# Redesigning a nanobody against a Paramecium MORN repeat protein

The target is a MORN repeat protein from Paramecium: MHGQGILEDFLNKTKYIGQFKDGQKDGEGIFKISDQQEIEGTFRNDQPSGKCKERICQVVVENLKKNLIETLEEGEYNNGIKTGVFSSITTSNDLIIQKTKYYENGQLIYEEEDDS

The starting nanobody, numbered sequentially along its chain: QVQLVESGGGLVQPGGSLRLSCVDSRSSSINYYRNWYRQAPGKERELVAALTNIGSTNYADSVKGRFTISRDNAKNTVYLQMRDLKPEDTAVYYCNLRNIFTGKPGPWGQGTQVTVSS

Predicted complex (target, then binder):
């Protein structure tokens, strides 16, 4: 498969919409990892590689109320592994928390909340 | 590659409960699902439940509302709580780490047998 396409994995319940090369995810695309998690950006050899945005949506029940928490992380991936500086924005109702995160070999080394 | 070891299987009556466990030393890995699979005699292995590093979950339709996947980070242990067990749940159950992006599973363990019979 080459060019624009859609790949659904019913075993793992994932979905990719984007560019393909030689049957692999390659180019710009959106990969839905689960109902709550997706990555959009540059893919190479089936993996995020280049600038990507990850969106994480979580529902937290507190005092019988459902609260949607959304985190958007943006930064560089290398062969599926986060590397370097990431910006992070978490939104919940009236609250916005911004962080700068530093990754090395996919491990979060340091994070700091941006000042308000 | 780390091979996960499953435990907690056994023989139960229909309607019964079991809790499966596997130790997972890769608590900080962000590129893997922590999955439970099962394989009944003469059938293909199927995904039962998946847990991502951020706590998102997916379940096979046949087990929704009856099975719960969870993780205890302090014990590096992944659980599958099974309730209201049915004869069709009889299978060998496997815990495995699966690469989120490539779909490549880690090495398979021996699994743990669950038998639901009256």

All structures and binding effects here are model predictions, and experiments might show something different.

## Round 1: p.Ser28Asn and p.Tyr33Phe

Both changes fall in the binder's CDR1. Ser28 grazes target Gln107, while Tyr33 rests on target Thr14 and Ile33 and hydrogen bonds to the latter's backbone. The sequence containing both is predicted to bind more tightly than the start and becomes the reference, the design that later changes build on.

Asn28 makes no lasting contact, and Phe33 lies against target Ile33 and Ser34. The tyrosine hydroxyl seems dispensable, though neither change can be credited alone.

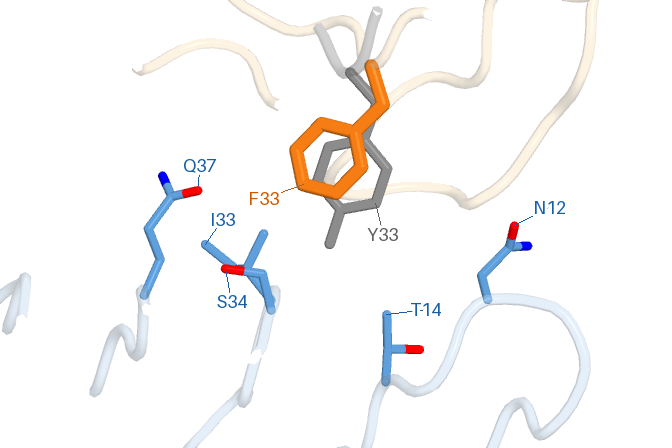
Binder p.Tyr33Phe near target Thr14, Ile33 and Ser34, with the old side chain gray, the new one orange and target residues blue. Dashes in these pictures mark polar contacts in a single prediction; some don't hold up in repeat predictions, and the text doesn't count them.

## Round 2: p.Phe33His and p.Arg98Leu

The binder's Phe33 sits on target Ile33 and Ser34, and its CDR3 residue Arg98 leans on target Asn12. Should these changes be adopted, the target is expected to be held more weakly, so they are dropped.

The binder shifts, His33 finds no stable partner and Leu98 only brushes Asn12. A more polar ring, the loss of arginine's reach and charge, or both could be responsible.

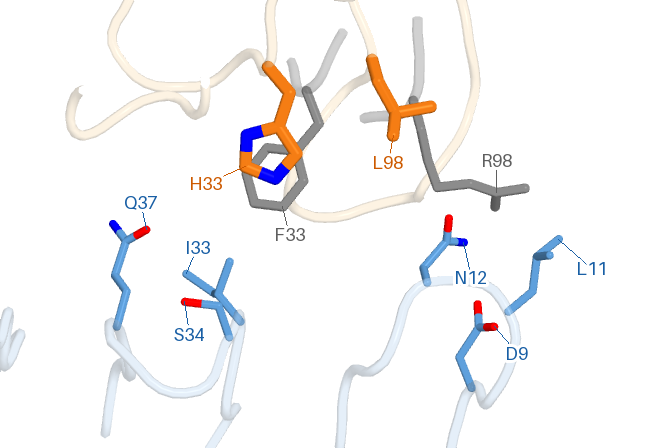
Binder p.Phe33His and p.Arg98Leu near target Asn12, Ile33 and Ser34.

## Round 3: p.Phe101Leu

In CDR3, Phe101 nestles among target Ile33, Gln47, Pro48 and Gly80, its backbone hydrogen bonding to target Lys25. The change leaves the modelled hold on the target far looser than the reference's.

No reliable binding arrangement emerges. Leucine is also hydrophobic, so this site probably needs the size and flat face of a ring.

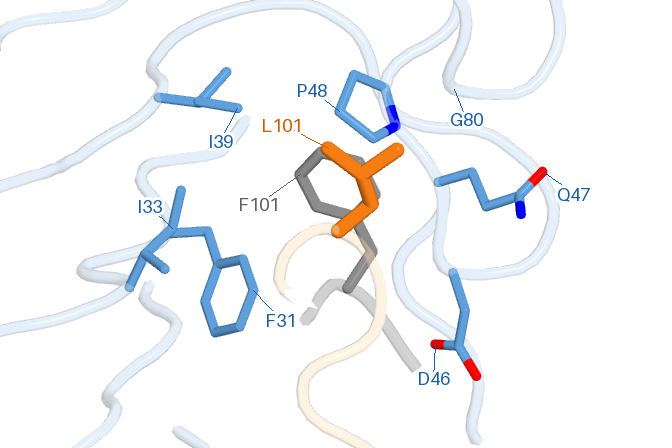
Binder p.Phe101Leu near target Ile33, Gln47, Pro48 and Gly80.

## Round 4: p.Thr52Ser

Thr52, in CDR2, lightly touches target Ser34, Gln36 and Gln37. Predicted binding by the p.Thr52Ser variant resembles that of the reference, which stays in place.

Ser52 still skims Gln37. Threonine's extra methyl group apparently contributes little here.

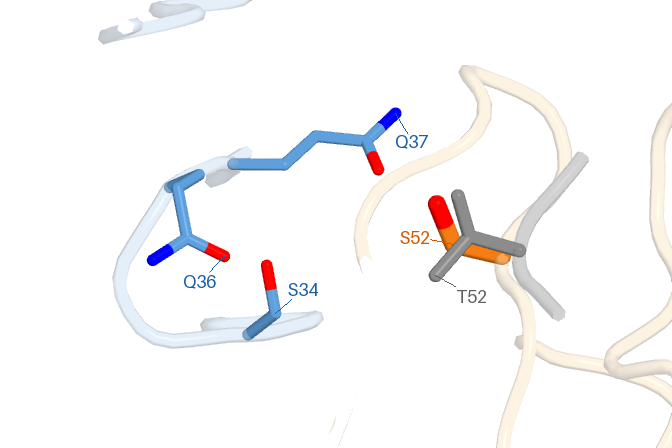
Binder p.Thr52Ser near target Ser34, Gln36 and Gln37.

## Round 5: p.Ser56Arg

Ser56 of CDR2 rests against target Gln36. In this model, p.Ser56Arg appears to leave the binder worse at binding the target.

Arg56 keeps that contact and adds a hydrogen bond to Gln36, while binder Asn58 loses its own bond to the same residue. Pinning down a long, flexible side chain may cost more than the exchange returns.

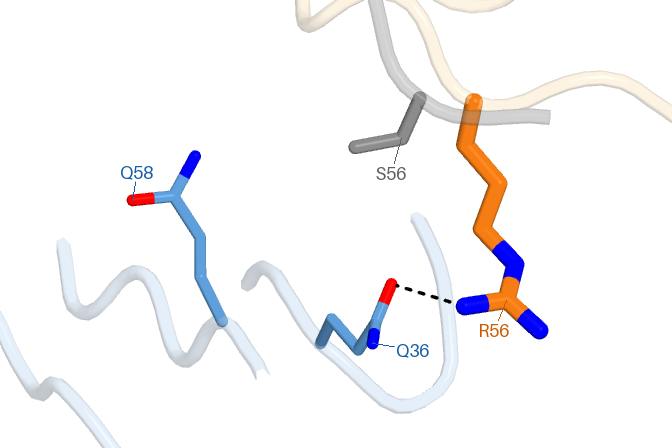
Binder p.Ser56Arg near target Gln36 and Gln58.

## Round 6: p.Thr52Ser and p.Ile54Lys

In CDR2, Thr52 skims target Ser34, Gln36 and Gln37, and Ile54 presses on Gln37. Following these changes, the target is predicted to be bound far worse than by the reference.

The model cannot place the binder with confidence. Since p.Thr52Ser alone is neutral, the lysine is the likelier cause, perhaps because it brings charge to a spot suited to a compact hydrophobic group.

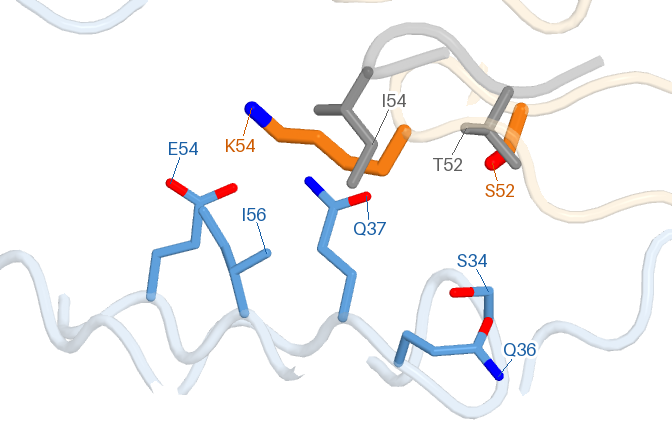
Binder p.Thr52Ser and p.Ile54Lys near target Gln36, Gln37 and Ile56.

## Round 7: p.Phe33Tyr and p.Arg98Glu

Binder Phe33 contacts target Ile33 and Ser34, and binder Arg98 contacts target Asn12. The sequence containing both changes is computed to bind much more loosely.

It has no dependable docked position. The starting design accommodates tyrosine at 33, so suspicion falls on Glu98, whose negative charge could repel the target's nearby Asp9.

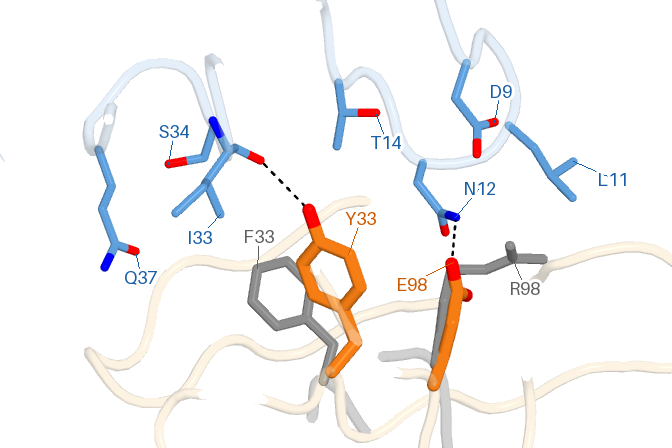
Binder p.Phe33Tyr and p.Arg98Glu near target Asp9, Asn12 and Ile33.

## Round 8: p.Ile100Phe

Ile100, in CDR3, makes glancing contact with target Phe31 and Ile33. Should p.Ile100Phe be adopted, the target is expected to be held about equally tightly, so the reference keeps isoleucine.

Phe100 settles onto Ile33 without a net benefit. This hydrophobic patch seems to accept either shape.

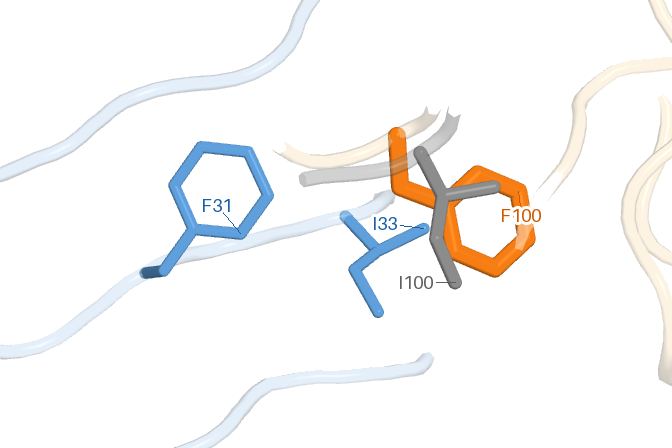
Binder p.Ile100Phe near target Phe31 and Ile33.

## Round 9: p.Thr57Ser

Thr57 of CDR2 just reaches target Gln36. The change leaves the predicted hold on the target roughly as it was, and it is not kept.

Ser57 has no persistent target contact, which suggests that threonine's light touch is worth little.

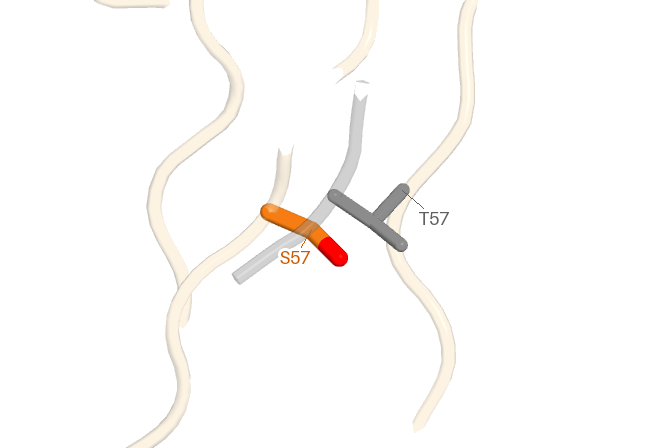
Binder p.Thr57Ser, with no target residue close enough to draw.

## Round 10: p.Ile54Asp

The binder's Ile54 lies against target Gln37. Modelled binding by the p.Ile54Asp variant trails that of the reference.

Asp54 does not engage the target steadily, and neighboring binder Asn53 loses its hydrogen bond to Gln37. Together with the lysine result, this suggests that neither charge can replace hydrophobic packing here.

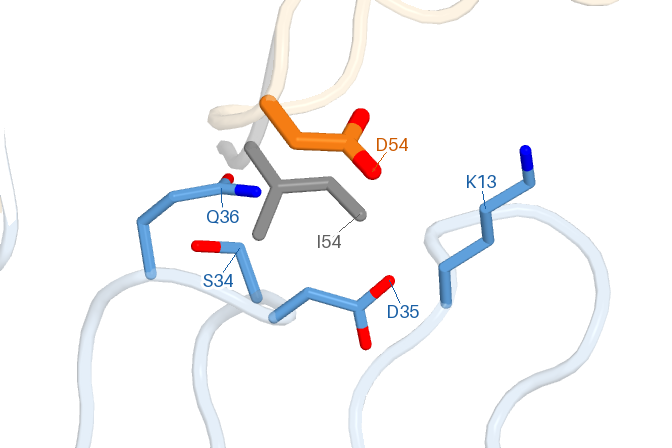
Binder p.Ile54Asp near target Ser34, Asp35 and Gln36, with the old binder laid onto the new pose.

## Round 11: p.Ile54Phe

Binder Ile54, resting on target Gln37, now becomes an aromatic residue. In this model, p.Ile54Phe appears to leave the binder worse at binding.

Phe54 reaches both Gln37 and target Ile56, yet the bond from binder Asn53 to Gln37 again disappears. Shape probably matters as well as hydrophobicity, with the bulkier ring disturbing its neighbors.

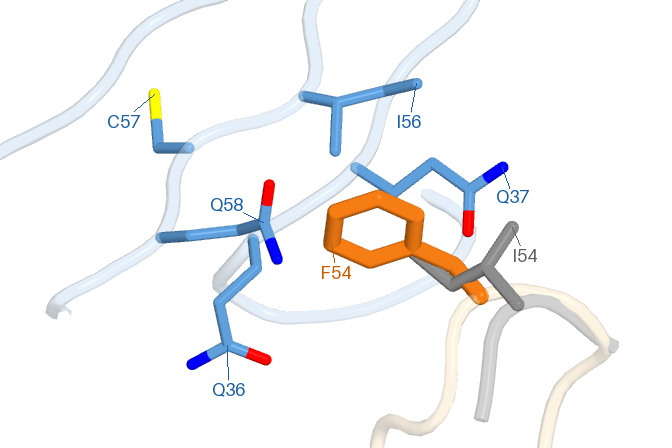
Binder p.Ile54Phe near target Gln37 and Ile56.

## Round 12: p.Phe33Leu and p.Thr102Ser

Binder Phe33 covers target Ile33 and Ser34, while Thr102 in CDR3 sits against target Asp46. Following these changes, the target is expected to be bound much worse than by the reference.

Leu33 merely grazes target Asn12, and Ser102 merely grazes target Gln47. Both smaller side chains give up their packing, so either may contribute.

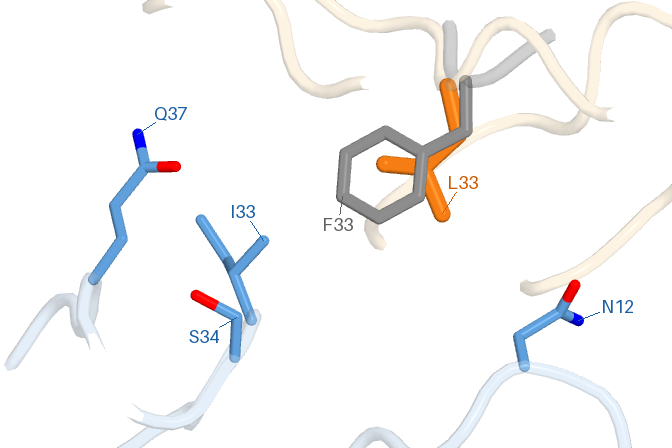
Binder p.Phe33Leu near target Asn12, Ile33 and Ser34.

## Round 13: p.Pro105Asp

Pro105, late in CDR3, has no regular contact with the target. The sequence containing p.Pro105Asp is predicted to bind more tightly and becomes the new reference.

Asp105 does not engage the target either. Elsewhere, binder Phe33 trades target Ser34 for Asn12 and Thr14, and binder Asn35 gains a hydrogen bond to Asn12. Similar shifts occur in rounds with no gain, so they do not explain the result, though an effect on loop shape is possible.

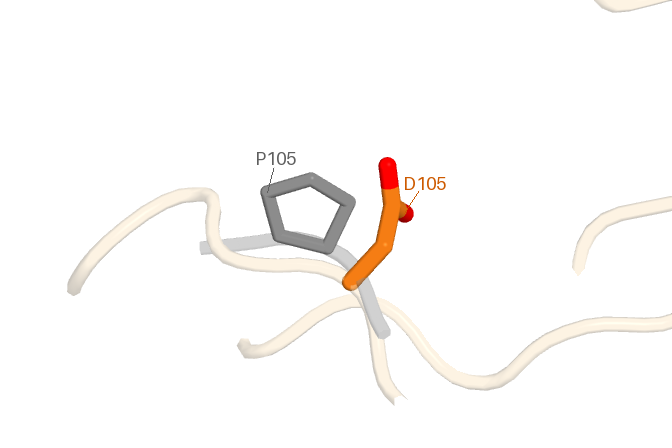
Binder p.Pro105Asp, with no target residue near enough to show.

## Round 14: p.Ser56Val

In the current reference, Ser56 hydrogen bonds to target Gln36. Should p.Ser56Val be adopted, the modelled hold on the target will be about equally tight, so serine stays.

Val56 replaces the bond with simple packing against Gln36. Given the arginine result, modest size may matter more here than polarity.

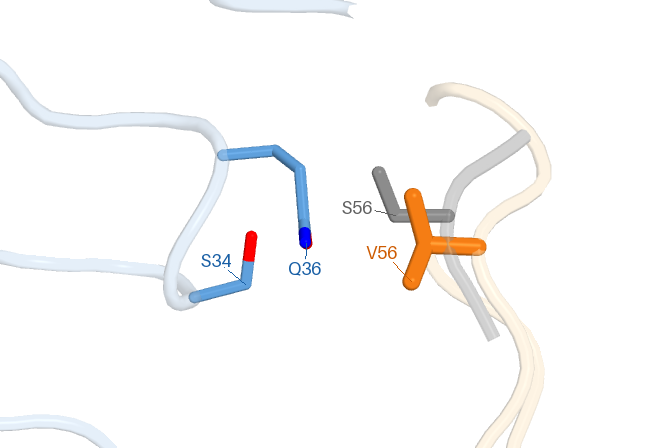
Binder p.Ser56Val near target Ser34 and Gln36.

## Round 15: p.Asn31Asp and p.Phe33Ile

In CDR1, Asn31 hydrogen bonds to the backbone of target Gly80, and Phe33 spans target Asn12, Thr14 and Ile33. The pair of changes leaves the predicted hold far looser than the reference's.

The binder moves, Asp31 scarcely meets Gly80, and the new isoleucine has no lasting contact. Binder Arg98 also loses a salt bridge to target Asp9. Aspartate's side chain cannot donate a hydrogen bond as asparagine's can, and isoleucine lacks a broad ring, so both are plausible causes.

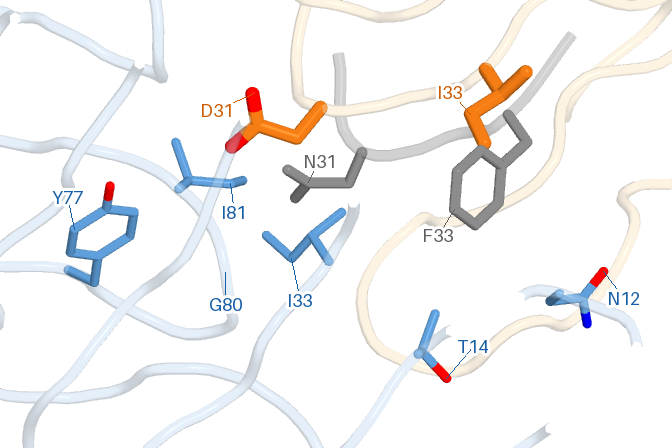
Binder p.Asn31Asp and p.Phe33Ile near target Asn12, Thr14, Ile33 and Gly80.

## Round 16: p.Ile30Leu

Ile30 of CDR1 brushes target Gly106. Computed binding by the p.Ile30Leu variant resembles that of the reference, which is retained.

Leu30 makes the same faint contact, probably too loose to distinguish two side chains of equal size.

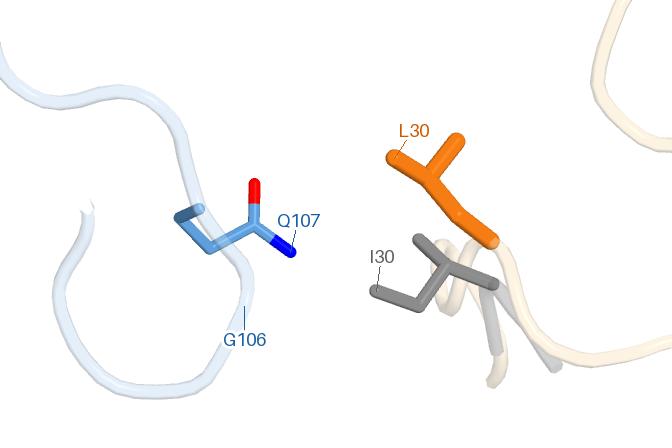
Binder p.Ile30Leu near target Gly106 and Gln107.

## Round 17: p.Thr57Pro

In the current reference, CDR2's Thr57 has no steady partner on the target. In this model, p.Thr57Pro appears to leave the binder better at binding, and it is carried forward.

Pro57 makes no stable contact either, so contacts do not account for the gain. Proline may stiffen CDR2 in a useful shape, something the neutral serine change would not do.

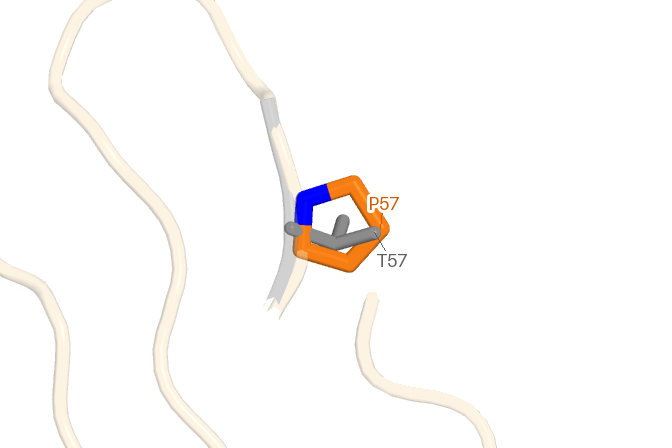
Binder p.Thr57Pro, with no target residue within drawing range.

## Round 18: p.Arg98Phe

Binder Arg98 now forms a salt bridge with target Asp9, lies along Leu11 and hydrogen bonds to Asn12. Following p.Arg98Phe, the target is predicted to be bound far worse than by the reference.

No convincing complex forms. Phenylalanine offers hydrophobic surface but neither charge nor hydrogen bonding, and this isolated change suggests that arginine's polar tip is central.

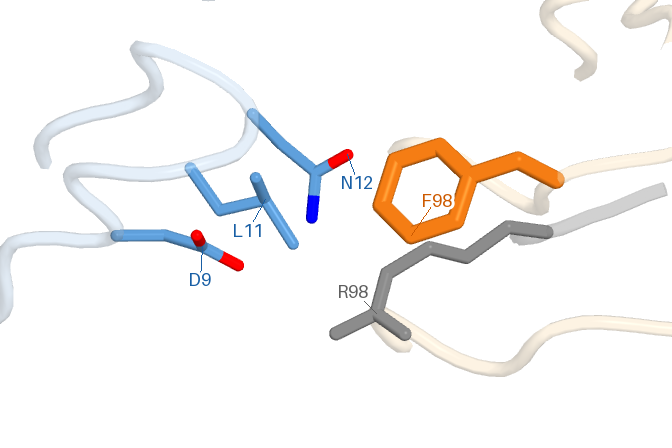
Binder p.Arg98Phe near target Asp9, Leu11 and Asn12.

## Round 19: p.Asn28Thr and p.Arg98Tyr

Binder Asn28 grazes target Gln107, while binder Arg98 engages target Asp9, Leu11 and Asn12. The sequence containing both changes is expected to bind much more loosely.

Thr28 has no regular contact. Tyr98 hydrogen bonds to Asp9 and rests on Asn12, but a neutral hydroxyl probably cannot replace the salt bridge. That fits the other changes at 98, although a share for Thr28 cannot be excluded.

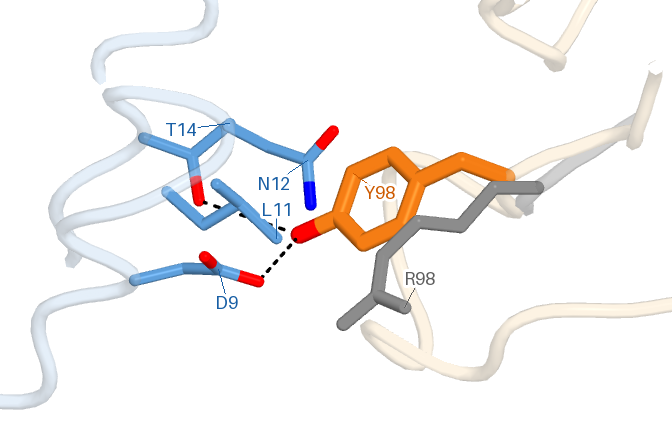
Binder p.Arg98Tyr near target Asp9, Leu11 and Asn12.

## The resulting design

The best design is the reference from round 17, carrying p.Ser28Asn, p.Tyr33Phe, p.Thr57Pro and p.Pro105Asp. It is predicted to bind far better than the start, with a confidently modelled interface.

Its sequence is: QVQLVESGGGLVQPGGSLRLSCVDSRSNSINYFRNWYRQAPGKERELVAALTNIGSPNYADSVKGRFTISRDNAKNTVYLQMRDLKPEDTAVYYCNLRNIFTGKDGPWGQGTQVTVSS

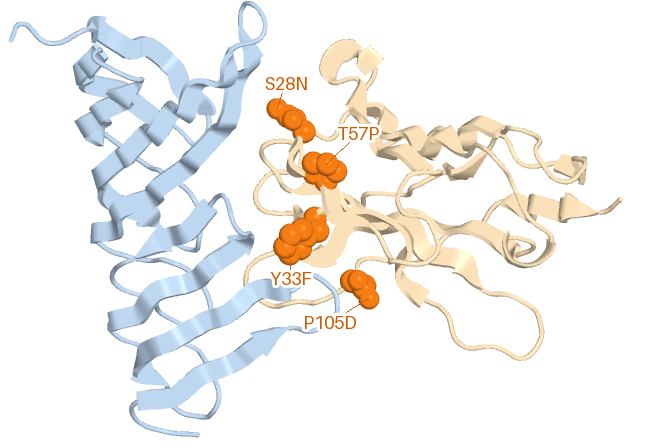
The whole final complex, with the target pale blue, the binder pale orange and side chains that differ from the start as orange spheres.

## What this target wants from a binder

The predictions favor two CDR3 anchors, each sensitive to a single change. Binder position 98 suits arginine, which pairs with target Asp9 and also engages Leu11 and Asn12. Position 101 suits phenylalanine, whose ring sits among target Phe31, Ile39, Gln47 and Pro48 while its backbone bonds to Lys25.

Around them, the model prefers phenylalanine at binder position 33, over target Asn12, Thr14 and Ile33, though that evidence comes from paired changes. It favors isoleucine at 54, against target Gln37 and Ile56, a small residue at 56 and a hydrophobic one at 100. Binder Asn31, Asn35 and Asn53 supply hydrogen bonds to target Gly80, Asn12 and Gln37 respectively, and framework Tyr37 and Leu47 cover target Leu11. Away from direct contact, binder Pro57 and Asp105 improve predicted binding for uncertain reasons.

On the binder, the predictions argue against removing the positive charge at 98, giving up the ring at 101, putting charge or extra bulk at 54, and placing arginine at 56. Histidine and aliphatic residues at 33 also look risky. Extra contact alone is a poor guide, since the favored designs preserve the anchors and the fit around them.